Biochemist: The target is part of CDP-glucose 4,6-dehydratase from Candidatus Accumulibacter: MEELVIQPAFWKDRRVLLTGHTGFKGSWLAMWLQSMGARVVGYALPPSTQPNLFELAGLARQMVSILADIRDPERLRRAFTDHPPEVVFHLAAQARINLFCP

The starting binder is a nanobody: QVQLQESGGGLEQAGDSLRLSCAASGLLFSWAPMGWFRQAPGKEREFVAYISYSGASTYYTNSVKGRFTISRDNAKNTVYLQMNSLKPEDTAVYYCARSNTIDYYEDESTYSYWGQGTQVTVSS

Here is the predicted structure of the unmutated complex.
């Protein structure tokens, strides 16, 4: 995972779905992936803090951002159907976190 | 940078067909939903059509349903609007735009990048 992230050429044109992009870590990851040329779609609840990095960086204008709950199976299915990813980062976590690529 | 370039506008007779194209450049935005809006003289810009990146979801304003078809060719980064059975009421500047989301697609505030527009004129 870490070696993959530090090789920018891998990410060029890569279709990435990122859950939790409105959080602090998710917003940084979205910006970093985009700086390497990845095409990022975010799926998360609205940011929970003010101020927050997501709004301060203007990410909603820079990427496709789906503001929805990961526990809504129809909305999540539609996101994958409308924007089929090659790589998934799952950061929208409560008690259980899985950071595995599919 | 995202750049959107509409083409294909022109003068048509009522009942004719016309196909608009929107070429998108800029790598970061080629994986995005797209929409068409139009603005008739003296009126506010209105939603016409929306297409998801995969093409699995399409939506139309009621006045064009059954007559207009939105499509896309992702290999060419191009979105199309096929306009059949044109009416004088379709006369407008047509804009393509890049959407930020999968919801509220009729609301122009959810679109962040716009083309310069192409004129469609339909005479009776």
């Amino acid at each position: 995972m870490e070696e993959l992230v530090i090789q920018p050429a891998f990410w060029k044109d890569r279709r990435v779905l990122l859950t939790g992009h409105t959080g602090f870590k998710g917003s940084w990851l979205a910006m970093w992936l985009q700086s390497m040329g990845a095409r990022v779609v975010g799926y998360a609840l609205p940011p929970s803090t003010q101020p927050n990095l997501f709004e301060l960086a203007g990410l909603a204008r820079q990427m496709v951002s789906i503001l929805a709950d990961i526990r809504d199976p129809e909305r999540l299915r539609r996101a994958f159907t409308d924007h089929p990813p090659e790589v998934v980062f799952h950061l929208a976590a409560q008690a259980r976190i899985n950071l595995f690529c599919p | 940078q995202v750049q959107l370039q509409e083409s294909g506008g022109g003068l048509e007779q009522a009942g004719d067909s016309l196909r608009l194209s929107c070429a998108a450049s800029g790598l970061l935005f080629s994986w995005a939903p797209m929409g068409w809006f139009r603005q008739a003289p003296g009126k506010e810009r209105e939603f016409v059509a929306y297409i998801s990146y995969s093409g699995a979801s399409t939506y139309y304003t009621n006045s064009v349903k059954g007559r207009f078809t939105i499509s896309r060719d992702n290999a060419k980064n191009t979105v199309y609007l096929q306009m059949n059975s044109l009416k004088p009421e379709d006369t407008a500047v047509y804009y393509c735009a890049r959407s930020n989301t999968i919801d509220y697609y009729e609301d122009e505030s959810t679109y962040s990048y716009w083309g310069q527009g192409t004129q469609v004129t339909v005479s009776s």

How does it sit?

Structural biologist: All the structures and outcomes here are computed predictions for the interface, not measurements. Numbering is sequential along each chain, with no antibody scheme. In CDR1, the binder's Trp31 covers a target patch including Arg15, Arg39 and Val41. In CDR2, Ser52, Ser54 and Ser57 hydrogen-bond to the target's Asp82. CDR3 pairs its backbone with the target strand at Ser65, and its Asp103 forms salt bridges with the target's Arg75 and Arg78.

Biochemist: The first trial changes the nanobody's serine 52 to alanine, asparagine 100 to valine and serine 112 to tyrosine. What happens?

Structural biologist: The set is predicted to boost binding and becomes the working design. Ala52 gives up a hydrogen bond but still rests against the target's Asp82. Val100 keeps the backbone bond to the target's Ser65, and both it and Tyr112 pack against Arg61. Covering that arginine's long side chain plausibly helps, though no single mutation can take the credit.

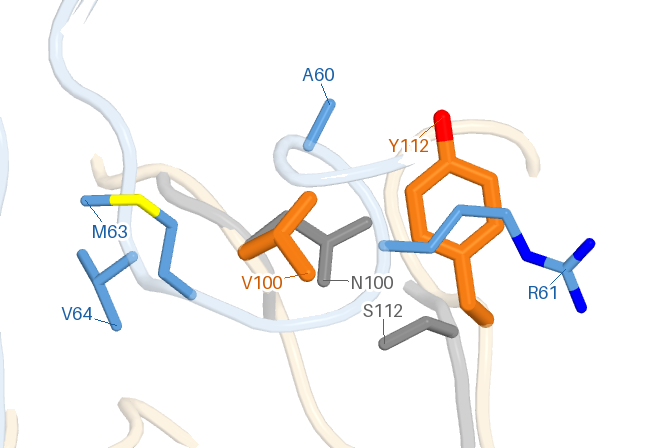
Asparagine 100 to valine and serine 112 to tyrosine near the target's Arg61, with old side chains gray, new ones orange and target residues blue. The close-ups each come from a single predicted structure, whose polar contacts are dashed; only those that persist from model to model count as bonds in the text.

Biochemist: What about aspartate 103 to tyrosine with tyrosine 112 to tryptophan?

Structural biologist: That is expected to hurt badly. No reliable pose emerges, so the new contacts are unknown. Tyrosine lacks the charge that paired Asp103 with the target's Arg75, which may be the cost.

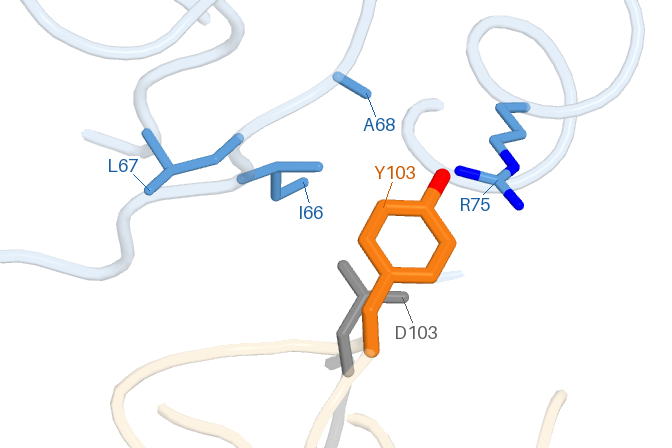
Aspartate 103 to tyrosine near the target's Leu67 and Arg75.

Biochemist: And serine 54 to arginine, alanine 56 to valine and aspartate 103 to tryptophan?

Structural biologist: The calculation strongly disfavors them and cannot place the nanobody with confidence. Ser54 bonded to the target's backbone at Thr81 and Asp82, where arginine may be too long, while Ala56 only grazed those residues. The salt bridge is also removed, so the cause is uncertain.

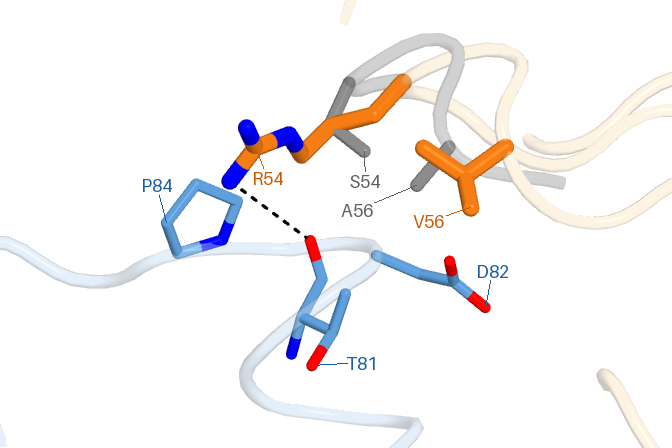
Serine 54 to arginine and alanine 56 to valine beside the target's Thr81 and Asp82.

Biochemist: Suppose we change serine 30 to alanine and tyrosine 112 to glutamine.

Structural biologist: Binding is predicted to diminish, and the pose is uncertain. Ser30 made little contact with the target's Arg39 in the working design, so losing the aromatic ring against Arg61 is the likelier explanation.

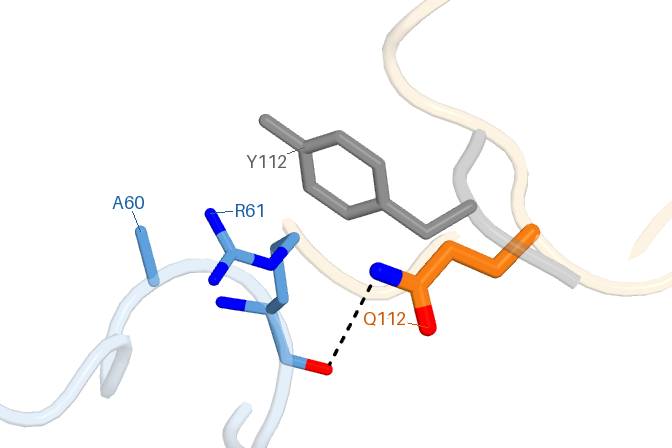
Tyrosine 112 to glutamine beside the target's Ala60 and Arg61.

Biochemist: How does serine 57 to tryptophan fare alongside tyrosine 112 to glutamine?

Structural biologist: A large drop in binding is predicted, again without a dependable pose. Both trials share Gln112 and this one fares worse, which suggests a cost in replacing Ser57, whose hydroxyl bonded to the target's Asp82, with a bulky ring.

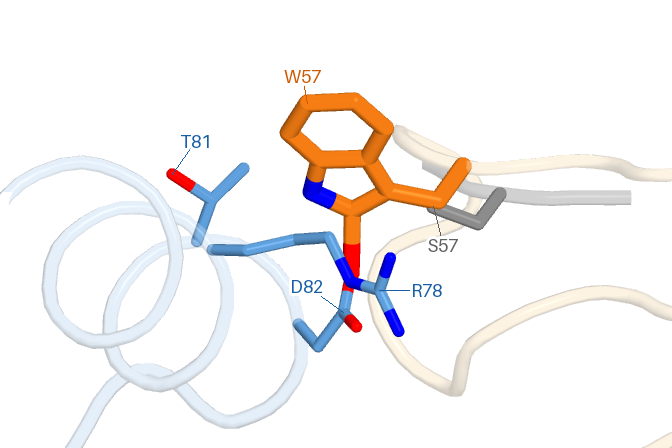
Serine 57 to tryptophan near the target's Arg78, Thr81 and Asp82.

Biochemist: What of proline 33 to isoleucine with tyrosine 59 to glutamine?

Structural biologist: The pair is heavily disfavored by the calculation, with no settled binding position. Pro33 lay against the target's Val64, while Tyr59 had no consistent contact. Proline's compact ring may suit that spot, or either mutation may disturb the nanobody's own shape.

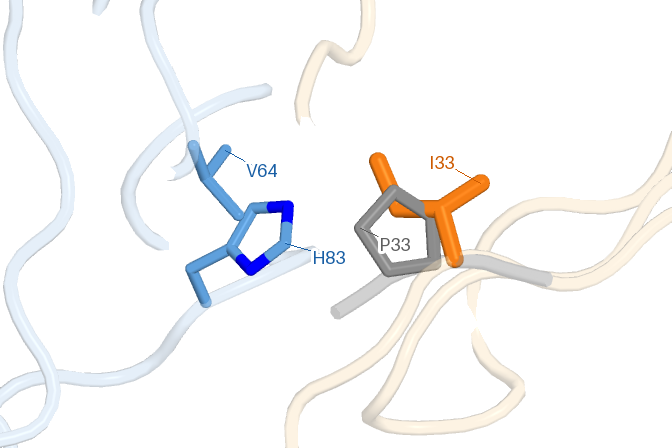
Proline 33 to isoleucine near the target's Val64 and His83.

Biochemist: Next, aspartate 103 to alanine and tyrosine 112 to tryptophan?

Structural biologist: They are expected to hurt a great deal, and no trustworthy pose results. Alanine is small, so bulk at 103 cannot explain this. The missing bridge to the target's Arg75 could, but so could Trp112, which was also paired with Tyr103.

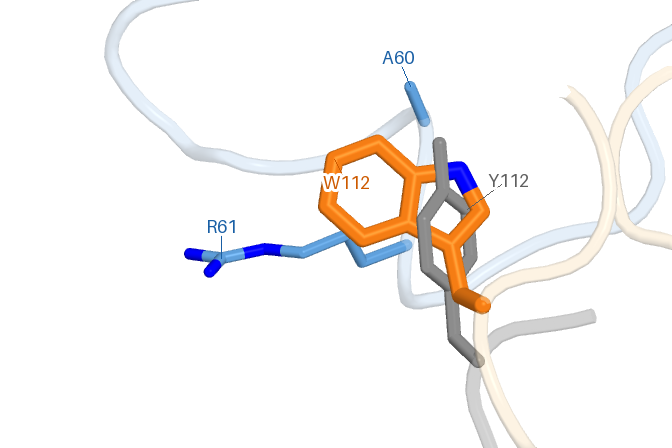
Tyrosine 112 to tryptophan beside the target's Ala60 and Arg61.

Biochemist: And aspartate 103 to threonine with tyrosine 112 to isoleucine?

Structural biologist: This is predicted to diminish binding. Thr103 trades the salt bridge with the target's Arg75 for a hydrogen bond to the backbone of Leu67, and Ile112 only brushes Arg61. A neutral bond and a smaller side chain apparently cannot replace the charge and the ring.

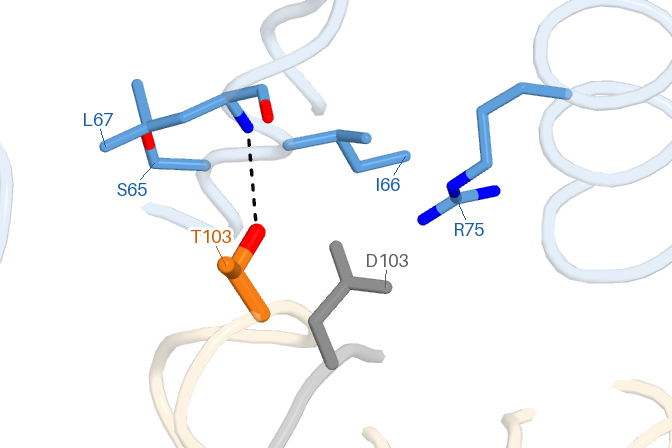
Aspartate 103 to threonine near the target's Leu67 and Arg75.

Biochemist: What comes of threonine 101 to leucine and tyrosine 113 to histidine?

Structural biologist: The calculation favors them, and both enter the working design. Thr101 hardly reached the target's Ser65, whereas Leu101 lies against Ser65 and Leu67. The binder's Ile102 also gains a backbone bond to Ser65 and packing with Val64 and His83. His113 loses the tyrosine's bond to the target's Arg61 backbone, so a closer hydrophobic fit along the strand seems the likelier benefit.

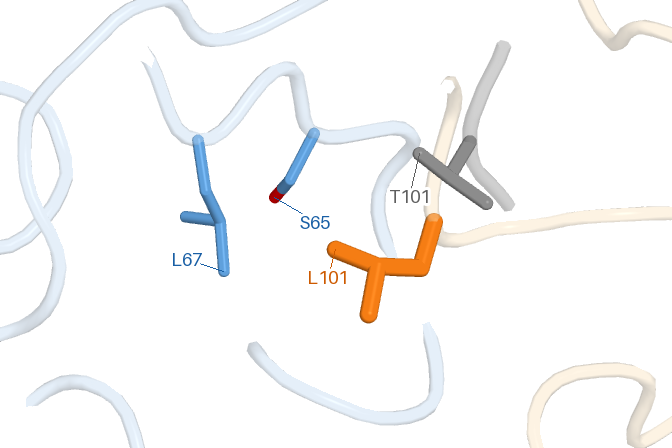
Threonine 101 to leucine beside the target's Ser65 and Leu67.

Biochemist: How about alanine 56 to valine with serine 57 to isoleucine?

Structural biologist: That is expected to hurt. Ile57 touches the target's Asp82 but cannot hydrogen-bond to its carboxylate as serine did, and Val56 finds no lasting contact. The binder's Val100 picks up the target's Met63, but Pro33 loses His83, Ala52 loses Asp82 and Ser54 loses its bond to Thr81. Branched, nonpolar side chains seem to unseat this polar cluster.

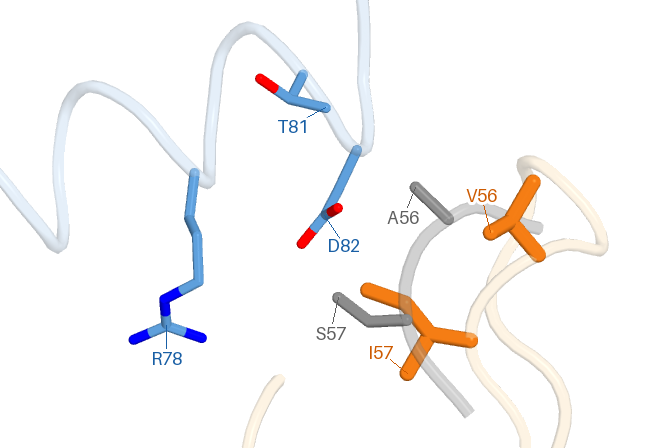
Serine 57 to isoleucine and alanine 56 to valine near the target's Thr81 and Asp82.

Biochemist: And tyrosine 59 to glutamate with leucine 101 to proline?

Structural biologist: Predicted binding falls sharply. Position 59 has no stable contact before or after. Pro101 loses the target's Leu67 and only skims Ser65, and the neighboring Val100 loses its backbone bond to Ser65. Proline here probably distorts the strand pairing, and a new bond from the binder's Trp31 to the target's Val40 backbone does not compensate.

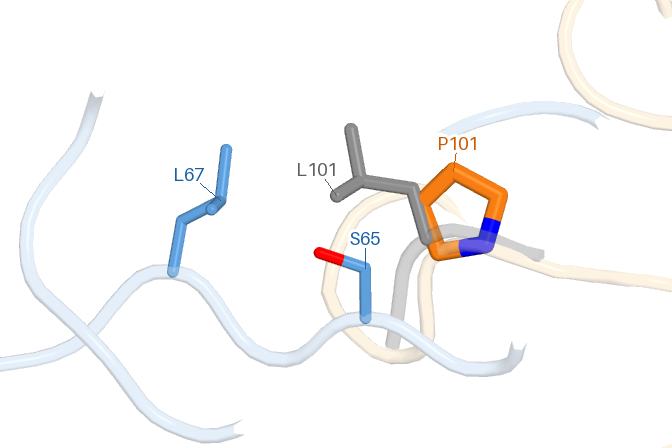
Leucine 101 to proline beside the target's Ser65 and Leu67.

Biochemist: What happens with proline 33 to asparagine and serine 54 to glycine?

Structural biologist: They are strongly disfavored by the calculation, leaving no credible pose. Pro33 offered a nonpolar surface to the target's Val64 and His83, and Ser54's hydroxyl bonded to the backbone at Thr81 and Asp82. Both features disappear, and glycine may also loosen the loop.

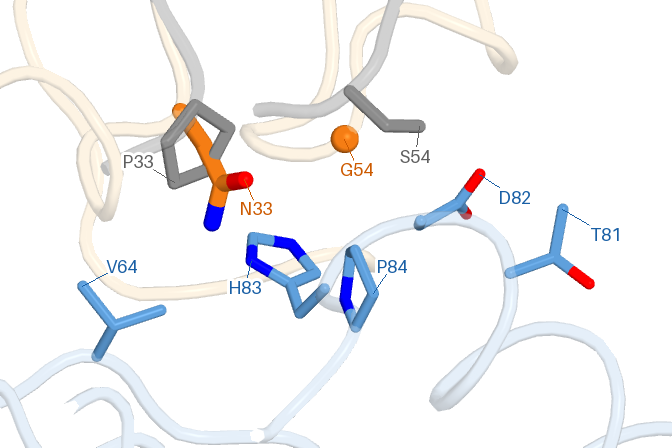
Serine 54 to glycine and proline 33 to asparagine, overlaid on the earlier design's pose near the target's Val64, Asp82 and His83.

Biochemist: What if we revert valine 100 to asparagine and tyrosine 112 to serine?

Structural biologist: The reversal is predicted to diminish binding. Asn100 keeps the backbone bond to the target's Ser65 and adds bonds to the backbone of Ala60 and Arg61, but Ser112 scarcely reaches Arg61. This supports the valine and tyrosine as a pair, and suggests that packing is worth more here than extra hydrogen bonds.

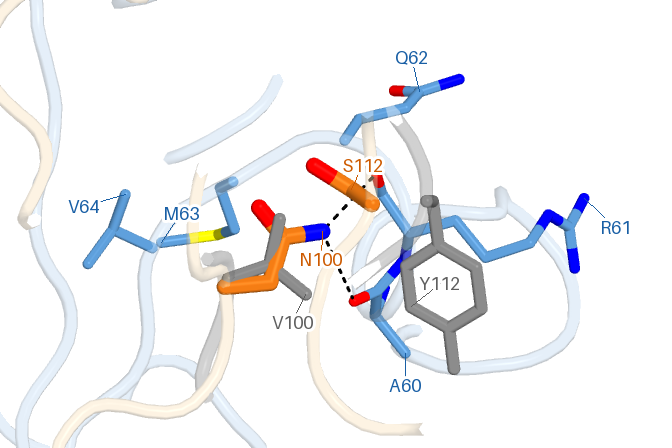
Valine 100 to asparagine and tyrosine 112 to serine near the target's Ala60 and Arg61.

Biochemist: And tryptophan 31 to isoleucine with isoleucine 102 to proline?

Structural biologist: Together they are predicted to boost binding greatly, and both join the working design. Of the tryptophan's broad target patch, Ile31 keeps only Arg39. Pro102 keeps Val64 but gives up Ile66, His83 and the backbone bond to Ser65, while the binder's Val100 gains Met63. These mostly lost contacts do not explain the gain. Perhaps a smaller residue at 31 seats more easily, or proline stiffens CDR3 in a useful shape.

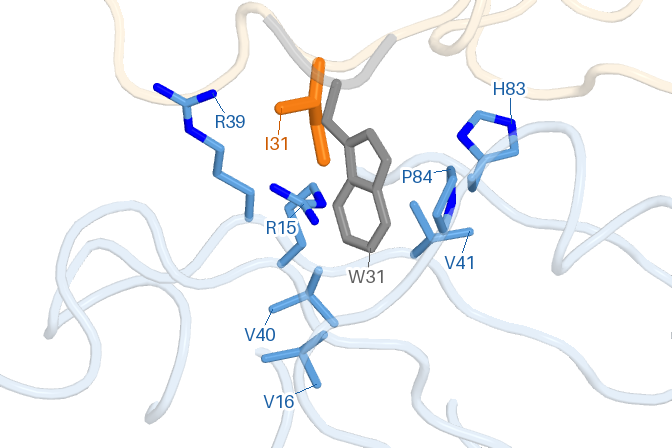
Tryptophan 31 to isoleucine near the target's Arg15, Arg39, Val41 and His83.

Biochemist: How do serine 54 to arginine and proline 102 to tyrosine fare?

Structural biologist: They are expected to hurt severely, and the nanobody has no convincing placement. Ser54 nestled against the target's Asp82 and Pro84, and Pro102 against Val64. Both replacements may be too large, even though arginine's charge might seem to suit Asp82.

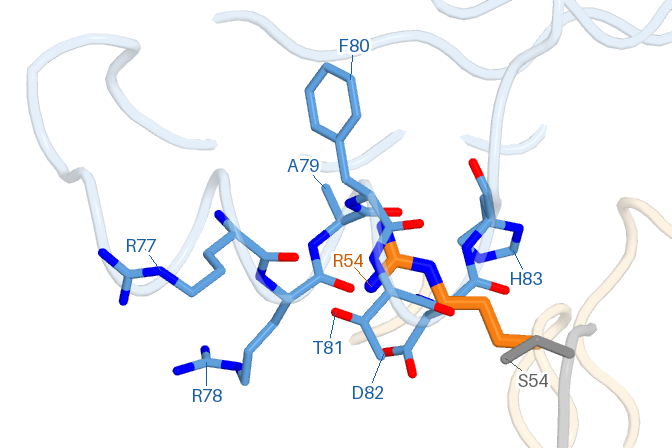
Serine 54 to arginine, overlaid on the earlier design's pose near the target's Thr81, Asp82 and His83.

Biochemist: What about isoleucine 31 to glycine, tyrosine 53 to asparagine and proline 102 to tyrosine?

Structural biologist: The calculation disfavors that by a wide margin and yields no reliable pose. Ile31, Tyr53 and Pro102 rested on the target's Arg39, Arg15 and Val64, respectively. Shrinking the first two probably uncovers the arginines, but Tyr102 recurs from the previous trial and could also be responsible.

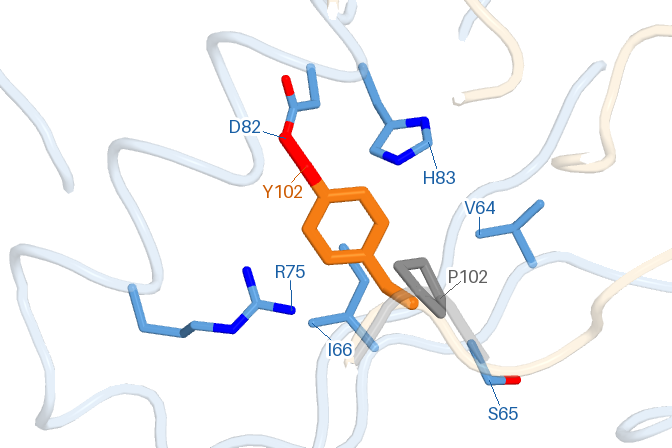
Proline 102 to tyrosine near the target's Val64, Ile66 and His83.

Biochemist: And alanine 56 to leucine, leucine 101 to phenylalanine and histidine 113 to phenylalanine?

Structural biologist: Much weaker binding is predicted, with the pose unresolved. Leu101 fitted against the target's Ser65 and Leu67, while Ala56 lightly touched Thr81 and Asp82, and His113 grazed Arg61 and Gln62. All three side chains grow, so crowding is plausible, but I cannot say where.

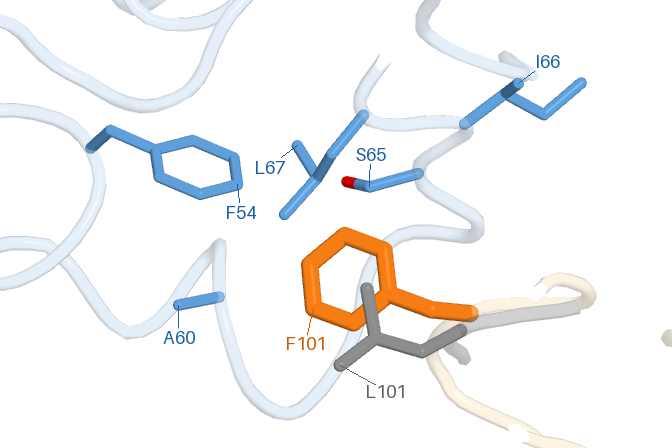
Leucine 101 to phenylalanine, overlaid on the earlier design's pose near the target's Ser65 and Leu67.

Biochemist: Which design comes out best overall?

Structural biologist: The working design carrying Ile31, Ala52, Val100, Leu101, Pro102, Tyr112 and His113. It has a confidently modelled interface and is predicted to bind far better than the start.

Its sequence is: QVQLQESGGGLEQAGDSLRLSCAASGLLFSIAPMGWFRQAPGKEREFVAYIAYSGASTYYTNSVKGRFTISRDNAKNTVYLQMNSLKPEDTAVYYCARSVLPDYYEDESTYYHWGQGTQVTVSS

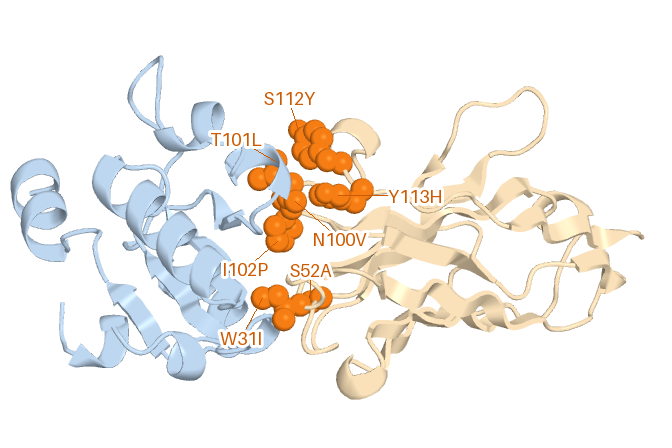
The whole final complex, with the target pale blue, the binder pale orange and side chains that differ from the start as orange spheres.

Biochemist: So what does this target want from a binder?

Structural biologist: The predictions favor three anchors, though mutations came in groups and individual roles are inferred. Along the target's stretch from Arg61 to Leu67, they favor backbone pairing with Ser65 and fitted nonpolar side chains: the binder's Val100, Leu101, Pro102 and Pro33, with Tyr112 against Arg61. Around the target's Asp82, they favor the small hydrogen-bonding Ser54 and Ser57, with alanines at 52 and 56. Opposite the target's Arg75, they favor the negative charge of Asp103. Beyond those anchors, the binder's Ile31 and Tyr53 cover the target's Arg39 and Arg15.

The predictions argue against bulky residues at binder positions 54, 56 and 57, a neutral residue at 103, proline at 101, aromatic rings at 101 or 102, and replacing Pro33 or Tyr112. They also warn against equating more contact with a better design, since a smaller side chain can belong to the better predicted fit.